Changing an antibody Fv against a bacterial glutaredoxin

The target is glutaredoxin from Gammaproteobacteria: MPKVIIYSKAHCPYCDMAKEFFTEKNISFEEIRIDLDADKRDEMLRLSNNRRTVPQIFINGQSIGGYDDLIALSKSGKLNELLQ

The starting Fv, numbered sequentially along each chain, is: VH: DVQLQESGPSLVKPSQTLSLTCSVTGDSVTSRYWSWIRKFPGNRLEYMGFVYLDGSAQYNPSLKSRISITRDTSKNQYYLDLNSVTTEDTATYYCANLLNFYWGQGTLVTVSA VL: DIVLTQSPATLSVTPGNSVSLSCRASQSLIVSLHWYQQKSHESPRLLIKYADDLESGIPSRFSGSGSGTDFTLSINSVETEDFGMYFCQQFSDSGATFGGGTKLEIK

This is the structural model for those sequences.
């Protein structure tokens, strides 16, 4: 069972698209709101190698990037390997 | 299936407010990010704005002083109000969802004295 | 504000020949660039989403490529129904923008 973490904020259409992506695949995720907790924003920056934008998506601890990166990974077929 | 349908006047006089309605079927107006787009004579497309899931809106800065986008969850509709129109606002107006790629049929609004 | 610049403005082609349409973004988009066809009196028709993902129901003669700031829509063996306007579009945190369009017309 994959561990998926999505760093997000309010007013973020691609954050909602990312959450929908995993929901449609019946994959659970943890959402971490960086607009509600500055420590979580600092955590996101540290774990994503200073990426400042949301969403930031992690699968089993590996930094995937944002929604664009998630879609590119899905199209290449590599996403299925990460979700195992 | 999601369907979007624009309705409203086809003719508006200068200085008045252009008011349009988009009726959404097949999805909830609160579940998606709903936009207004217009196409001018000469085939230029312009993004006007959208509503967030909480009902607040983002607007194209070029329109910000004149535009309002709102919704009514009980009717499953969202609305465009464009104040102080001129003949340069003559366009075909579309309701759309740009993240899931849904478009209405469009409605031509002519601004003329 | 992300500007999308399409070229050429007009492209004349004999049916059966192949063409490429260009869209250049003022900022990197990675893959968040979409292509539409629009004929007179019709709504925009989605052709390609996310740079290279062919929309269901669109003929395979259409394809997209590119990333970052330079994107291309290719049409192999243009058919008479392909004439019309083509637009690129992006969506970002600052909203959407459209390119100025390319008119594809019969030579």
């Amino acid at each position: 069972m994959p561990k998926v973490i999505i760093y997000s904020k309010a007013h973020c259409p691609y954050c909602d698209m990312a959450k929908e992506f995993f929901t449609e695949k019946n994959i659970s995720f943890e959402e971490i709101r960086i607009d509600l907790d500055a420590d979580k924003r600092d955590e996101m920056l540290r774990l994503s190698n200073n990426r400042r934008t949301v969403p930031q998506i992690f699968i089993n601890g590996q930094s995937i990037g944002g929604y664009d990166d998630l879609i590119a990974l899905s199209k290449s077929g590599k996403l299925n390997e990460l979700l195992q | 299936d999601v369907q979007l349908q624009e309705s409203g006047p086809s003719l508006v006089k200068p200085s008045q407010t252009l008011s349009l309605t988009c009726s959404v079927t097949g999805d909830s107006v609160t579940s998606r990010y709903w936009s207004w787009i217009r196409k001018f004579p000469g085939n230029r497309l312009e993004y006007m704005g959208f509503v967030y899931l909480d009902g607040s809106a983002q607007y194209n800065p070029s329109l910000k002083s004149r535009i309002s986008i709102t919704r009514d969850t009980s009717k499953n509709q969202y609305y465009l109000d464009l104040n102080s129109v001129t003949t340069e606002d003559t366009a075909t107006y579309y309701c759309a969802n740009l993240l899931n790629f849904y478009w209405g049929q469009g409605t031509l609004v002519t601004v003329s004295a | 504000d992300i500007v999308l610049t399409q070229s050429p403005a007009t492209l004349s082609v004999t049916p059966g020949n192949s063409v490429s349409l260009s869209c250049r973004a003022s900022q990197s988009l990675i893959v968040s660039l979409h292509w539409y066809q629009q004929k007179s009196h019709e709504s925009p028709r989605l052709l390609i989403k996310y740079a290279d993902d062919l929309e269901s129901g669109i003929p395979s003669r259409f394809s997209g490529s590119g990333s970052g700031t330079d994107f291309t829509l290719s049409i192999n063996s243009v058919e008479t129904e392909d004439f019309g306007m083509y637009f690129c579009q992006q969506f970002s945190d600052s909203g959407a923008t459209f390119g100025g369009g390319t008119k594809l017309e019969i030579k």

All structures and binding effects here are computational predictions, not experimental measurements.

The first candidate, light-chain D93N, is predicted to bind just as the parent sequence does. The CDR-L3 aspartate has no steady contact, while asparagine lies against target P13 and Y14 and hydrogen-bonds to the backbone of Y14 and V54. Heavy-chain L99 loses its contact with target P13, which may offset the new bonds. The parent sequence remains the starting design.

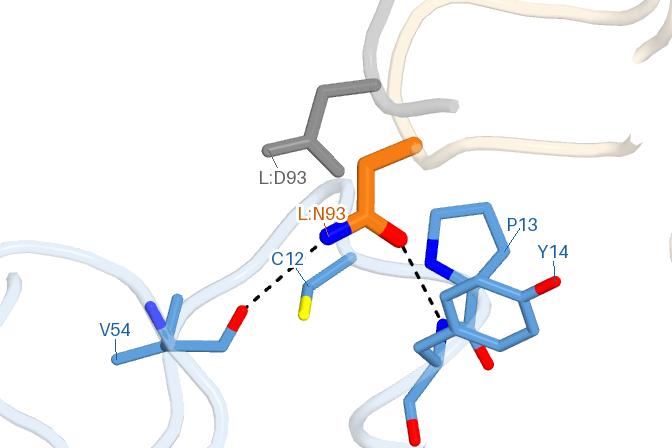
Light-chain D93N near target C12, P13, Y14 and V54, with the old side chain gray, the new one orange and target residues blue. Dashes in these pictures mark polar contacts in a single prediction; a bond that most other predictions lack is treated as absent in the text.

With light-chain Y50F, predicted binding stays put. Either ring at this CDR-L2 position rests against target Y67 and I71, and a backbone hydrogen bond with target K75 persists. The tyrosine hydroxyl appears dispensable here, but removing it brings no benefit, so tyrosine stays.

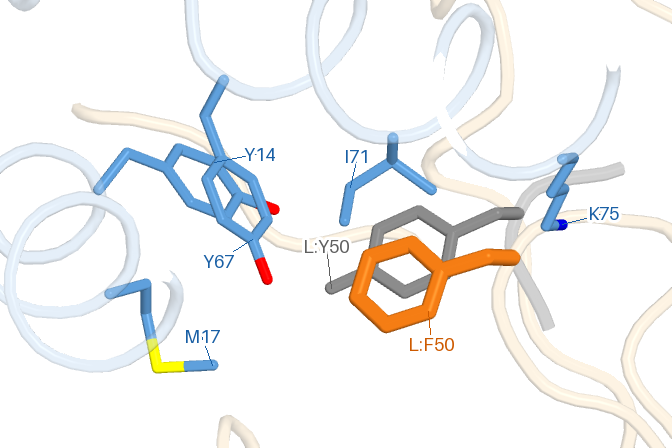
Light-chain Y50F with target Y14, M17, Y67, I71 and K75.

For heavy-chain Y33G, the computed verdict is neutral. This CDR-H1 tyrosine covers target P13 and D16 and hydrogen-bonds to D16, and glycine gives all of that up. Heavy-chain L53 gains a contact with target D16, perhaps compensating for part of a surprisingly cheap loss. The change is not kept.

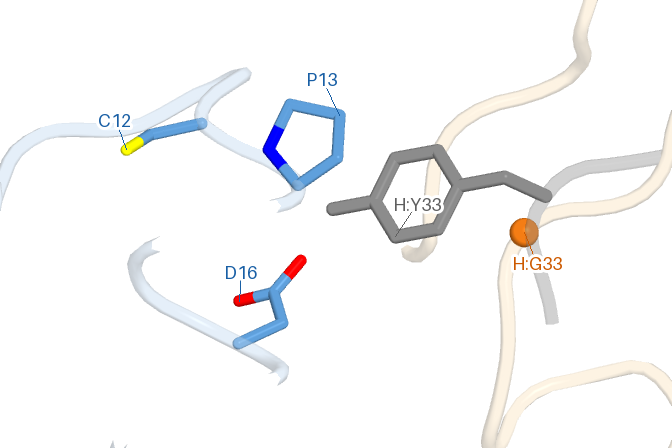
Heavy-chain Y33G with target C12, P13 and D16.

Light-chain D53E is expected to make binding neither stronger nor weaker. The CDR-L2 aspartate only grazes target K75, whereas the longer glutamate forms a salt bridge with it. That lysine already pairs with light-chain D52, which may limit the value of the new bridge. The parent sequence is unchanged.

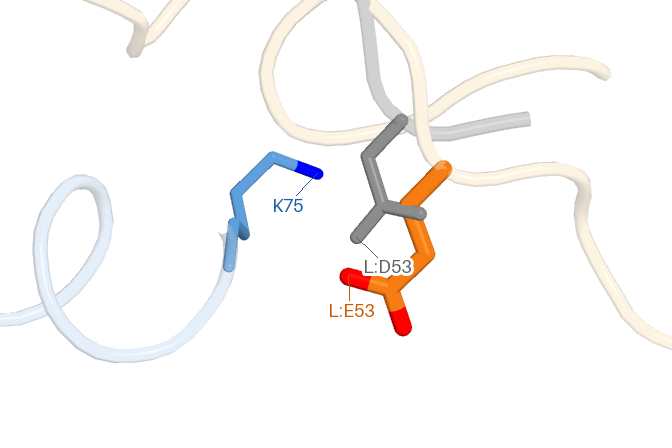
Light-chain D53E beside target K75.

The heavy-chain D54S mutant is predicted to bind less avidly than the parent sequence. Both residues hydrogen-bond from CDR-H2 to target H11, so the contacts alone do not explain the drop. A charged carboxylate may be a better partner for histidine than a hydroxyl is, and aspartate is retained.

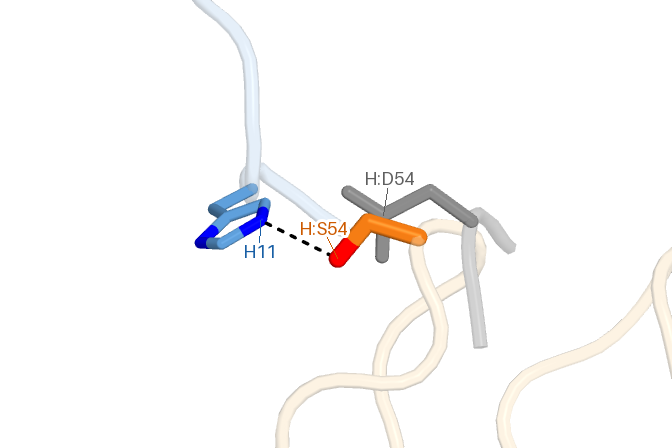
Heavy-chain D54S beside target H11.

Modelled binding holds steady with light-chain V31I. Valine in CDR-L1 touches target D68, and the larger isoleucine also reaches target Y14. Heavy-chain L53 picks up target D16 and light-chain D93 forms a salt bridge with target K9, but light-chain S32 loses its hydrogen bond to target D68. The exchanges seem to balance, and valine stays.

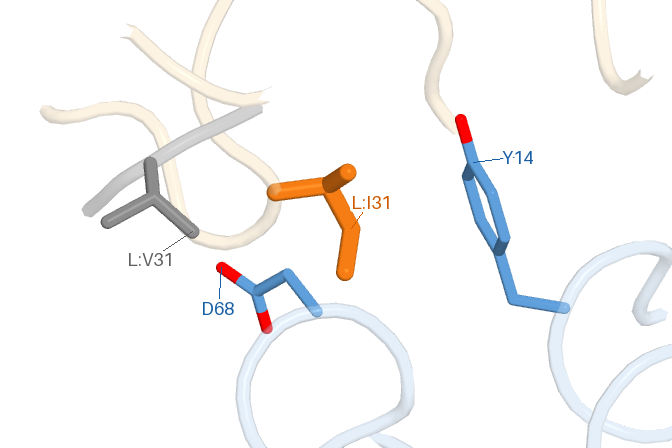
Light-chain V31I with target Y14 and D68, the old binder overlaid on the new pose.

The predicted verdict on light-chain D52S is neutral. A CDR-L2 salt bridge to target K75 becomes a hydrogen bond, while neighboring light-chain D53 moves into contact with the same lysine. That nearby acid may cushion the loss of charge. The change is set aside.

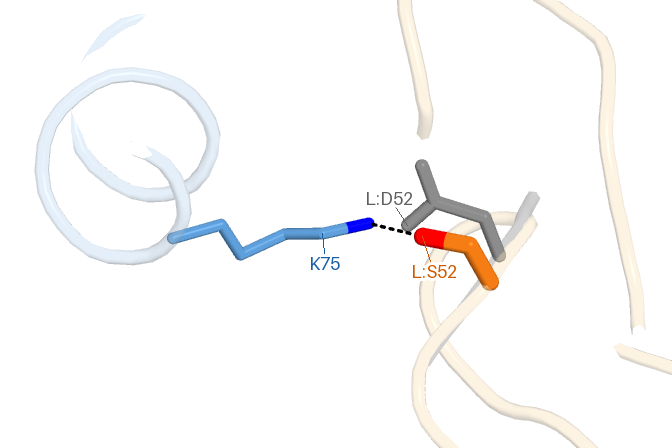
Light-chain D52S beside target K75.

There is reason to expect that heavy-chain L53Y weakens binding. The CDR-H2 leucine brushes target D16, and tyrosine makes only glancing contact with target A10, H11 and D16. The contacts give no clear cause, though the bulky ring may have nowhere to settle. Leucine stays.

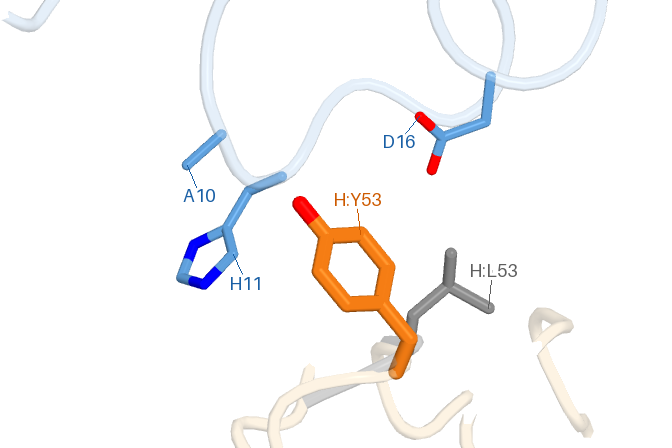
Heavy-chain L53Y with target A10, H11 and D16.

The light-chain F91D mutant is expected to bind less avidly than the parent sequence. In CDR-L3, phenylalanine sits against target P13 and Y14, with a backbone hydrogen bond involving Y14. Aspartate keeps only the contact with Y14. A small charged group is probably a poor substitute for a ring against these largely nonpolar side chains, and the change is dropped.

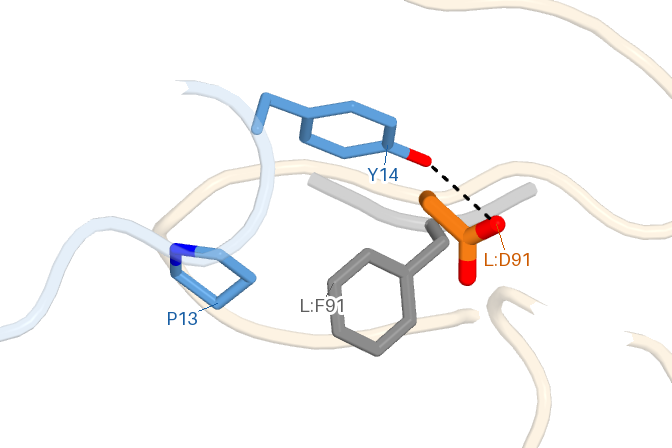
Light-chain F91D with target P13 and Y14.

With light-chain V31A, computed binding stays level. Alanine touches target Y14 instead of D68, and light-chain I30 and S32 also let go of D68. In return, heavy-chain L53 meets target D16, light-chain D53 meets target K75, and light-chain D93 forms a salt bridge with target K9. The interface seems to adjust to a smaller or larger side chain here without net benefit, so the parent sequence is still the starting design.

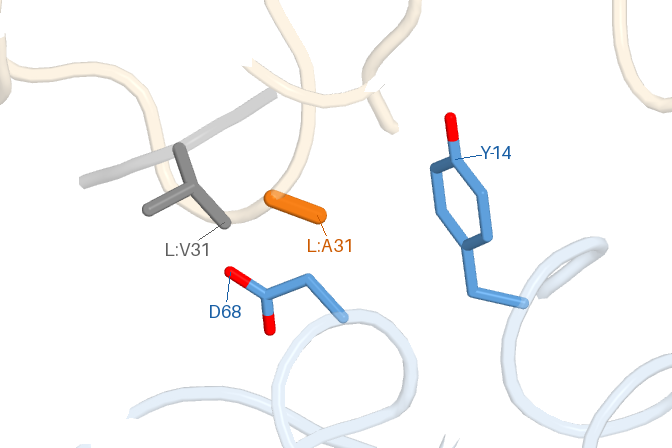
Light-chain V31A with target Y14 and D68, the old binder overlaid on the new pose.

For heavy-chain Y52N, the computed verdict is a gain. Tyrosine and asparagine both lie against target H11, so no new contact accounts for it. A compact polar side chain may fit more comfortably in CDR-H2, where heavy-chain D54 and S56 also engage that histidine. This candidate becomes the parent sequence.

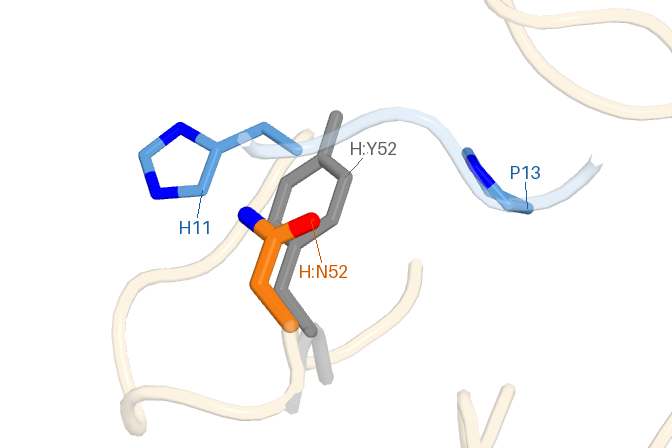
Heavy-chain Y52N with target H11 and P13.

Light-chain D93N, now on top of heavy-chain Y52N, is expected to make binding stronger. Aspartate only skims target Y14 and V54. Asparagine nestles against target C12, P13 and Y14 and hydrogen-bonds to the backbone of Y14 and V54, although light-chain F91 loses its packing against Y14. An amide can both donate and accept hydrogen bonds, which plausibly suits exposed backbone.

The same change was neutral in the starting design, so its value appears to depend on context, perhaps because heavy-chain L99 keeps its contact with target P13 this time. The parent sequence now carries heavy-chain Y52N + light-chain D93N.

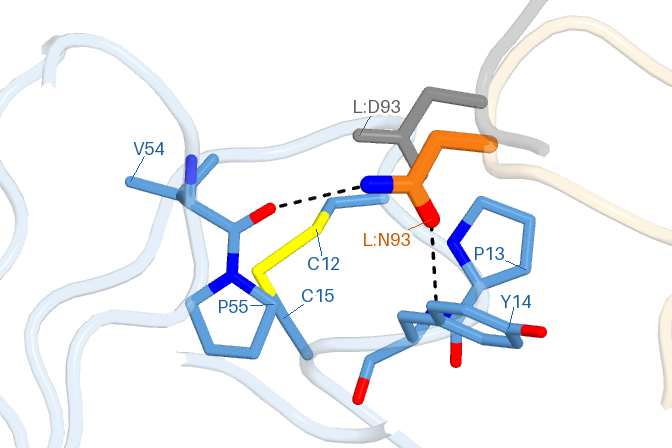
Light-chain D93N with target C12, P13, Y14, C15, V54 and P55.

The light-chain D52S mutant of this new parent sequence is predicted to bind just as avidly as that parent. Again the salt bridge to target K75 becomes a hydrogen bond, and this time light-chain F91 regains its packing against target Y14. Serine appears adequate in both backgrounds, but it is not adopted.

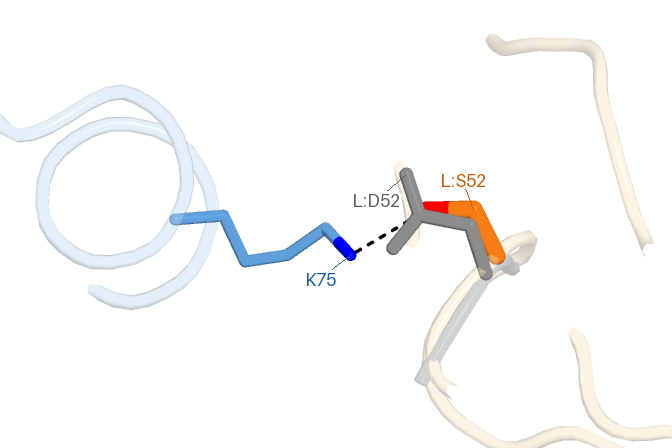
Light-chain D52S beside target K75.

With heavy-chain L99I, predicted binding stays put. Leucine in CDR-H3 spans target P13, Y14 and M17, while isoleucine, which branches closer to the backbone, holds only M17. Heavy-chain R32 also loses its salt bridge to target E20. The contacts do not explain why these losses cost so little. Leucine remains.

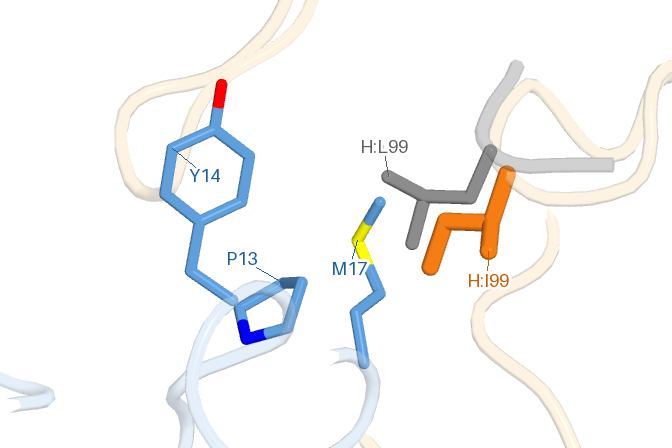
Heavy-chain L99I with target P13, Y14 and M17.

The modelled verdict on heavy-chain Q58N is neutral. The CDR-H2 glutamine makes only fleeting contact with target H11, and the shorter asparagine has no steady partner. This position probably contributes little in either form, and the parent sequence stands.

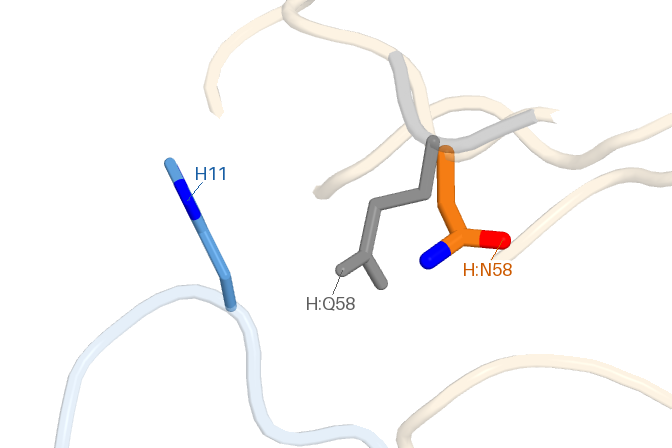
Heavy-chain Q58N near target H11.

There is reason to expect that light-chain D53N makes binding weaker. In the current parent sequence, this aspartate forms a salt bridge with target K75. Asparagine offers only a hydrogen bond, and light-chain V31 loses contact with the same lysine. Since glutamate was tolerated earlier, negative charge seems to matter more here than length. Aspartate stays.

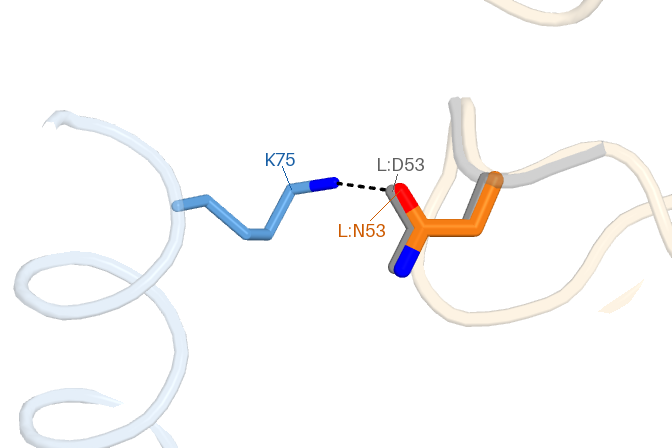
Light-chain D53N beside target K75.

The light-chain N93L mutant is predicted to bind less avidly than the parent sequence. Asparagine's contacts with target C12, P13 and Y14 disappear, along with its hydrogen bonds to the Y14 and V54 backbone, and leucine merely brushes V54. Light-chain F91 recovers its packing against target Y14, apparently too little to compensate. Leucine is similar in size but has no polar side-chain atoms, which points to the amide as the useful feature. Asparagine is kept.

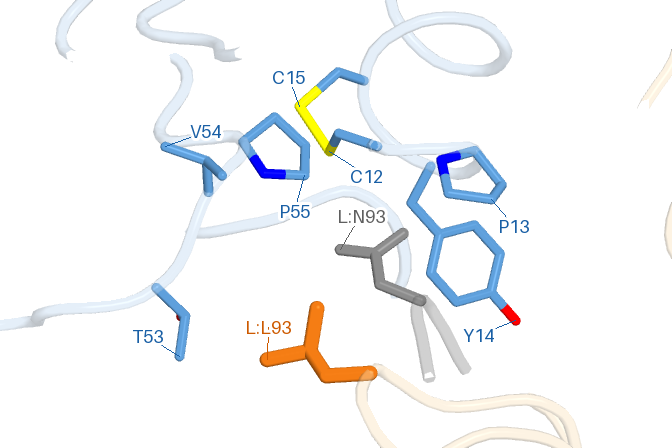
Light-chain N93L with target C12, P13, Y14, C15, T53, V54 and P55.

With heavy-chain Y33E, predicted binding falls sharply. Tyrosine lies over target P13 and D16 and hydrogen-bonds to D16, but the glutamate variant yields no reliable bound structure, so its contacts are unknown. Glycine was tolerated here in the starting design, which suggests that the trouble goes beyond losing the ring. Repulsion between glutamate and target D16 is a plausible cause, and the change is discarded.

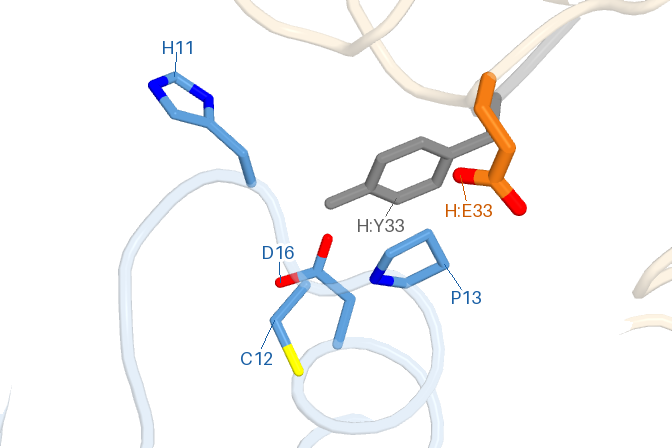
Heavy-chain Y33E with target H11, C12, P13 and D16.

The best design overall is heavy-chain Y52N + light-chain D93N, which has a confidently modelled interface and is predicted to bind far better than the starting design: VH: DVQLQESGPSLVKPSQTLSLTCSVTGDSVTSRYWSWIRKFPGNRLEYMGFVNLDGSAQYNPSLKSRISITRDTSKNQYYLDLNSVTTEDTATYYCANLLNFYWGQGTLVTVSA VL: DIVLTQSPATLSVTPGNSVSLSCRASQSLIVSLHWYQQKSHESPRLLIKYADDLESGIPSRFSGSGSGTDFTLSINSVETEDFGMYFCQQFSNSGATFGGGTKLEIK

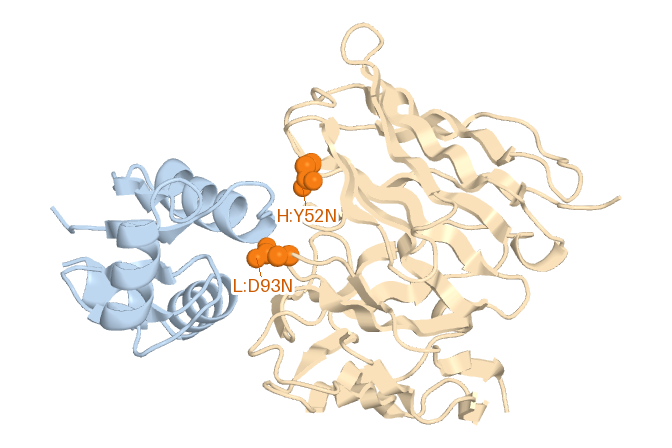
The final complex, with the target pale blue, the binder pale orange and the side chains that differ from the start as orange spheres.

Against this glutaredoxin, the predictions favor a mix of polar and nonpolar contacts around target H11 through M17. At H11, they favor compact polar partners: asparagine at heavy-chain 52 and aspartate at heavy-chain 54, with heavy-chain S56 adding a hydrogen bond. The backbone of target Y14 and V54 suits an amide at light-chain 93, at least alongside heavy-chain N52. Target P13, Y14 and M17 are covered by hydrophobic side chains, including light-chain F91 and heavy-chain F50 and L99, though isoleucine also serves at 99. Heavy-chain Y33 hydrogen-bonds to target D16 and heavy-chain R32 pairs with target E20, but neither contact appears indispensable.

On the target helix running from Y67 to K75, the predictions favor an acid at light-chain 53 to meet K75, and accept either aspartate or serine at light-chain 52. Light-chain 50 can present either tyrosine or phenylalanine to target Y67 and I71, and light-chain 31 tolerates alanine, valine or isoleucine. They disfavor aspartate at light-chain 91, leucine at light-chain 93, asparagine at light-chain 53, tyrosine at heavy-chain 53, serine at heavy-chain 54 and, most strongly, glutamate at heavy-chain 33.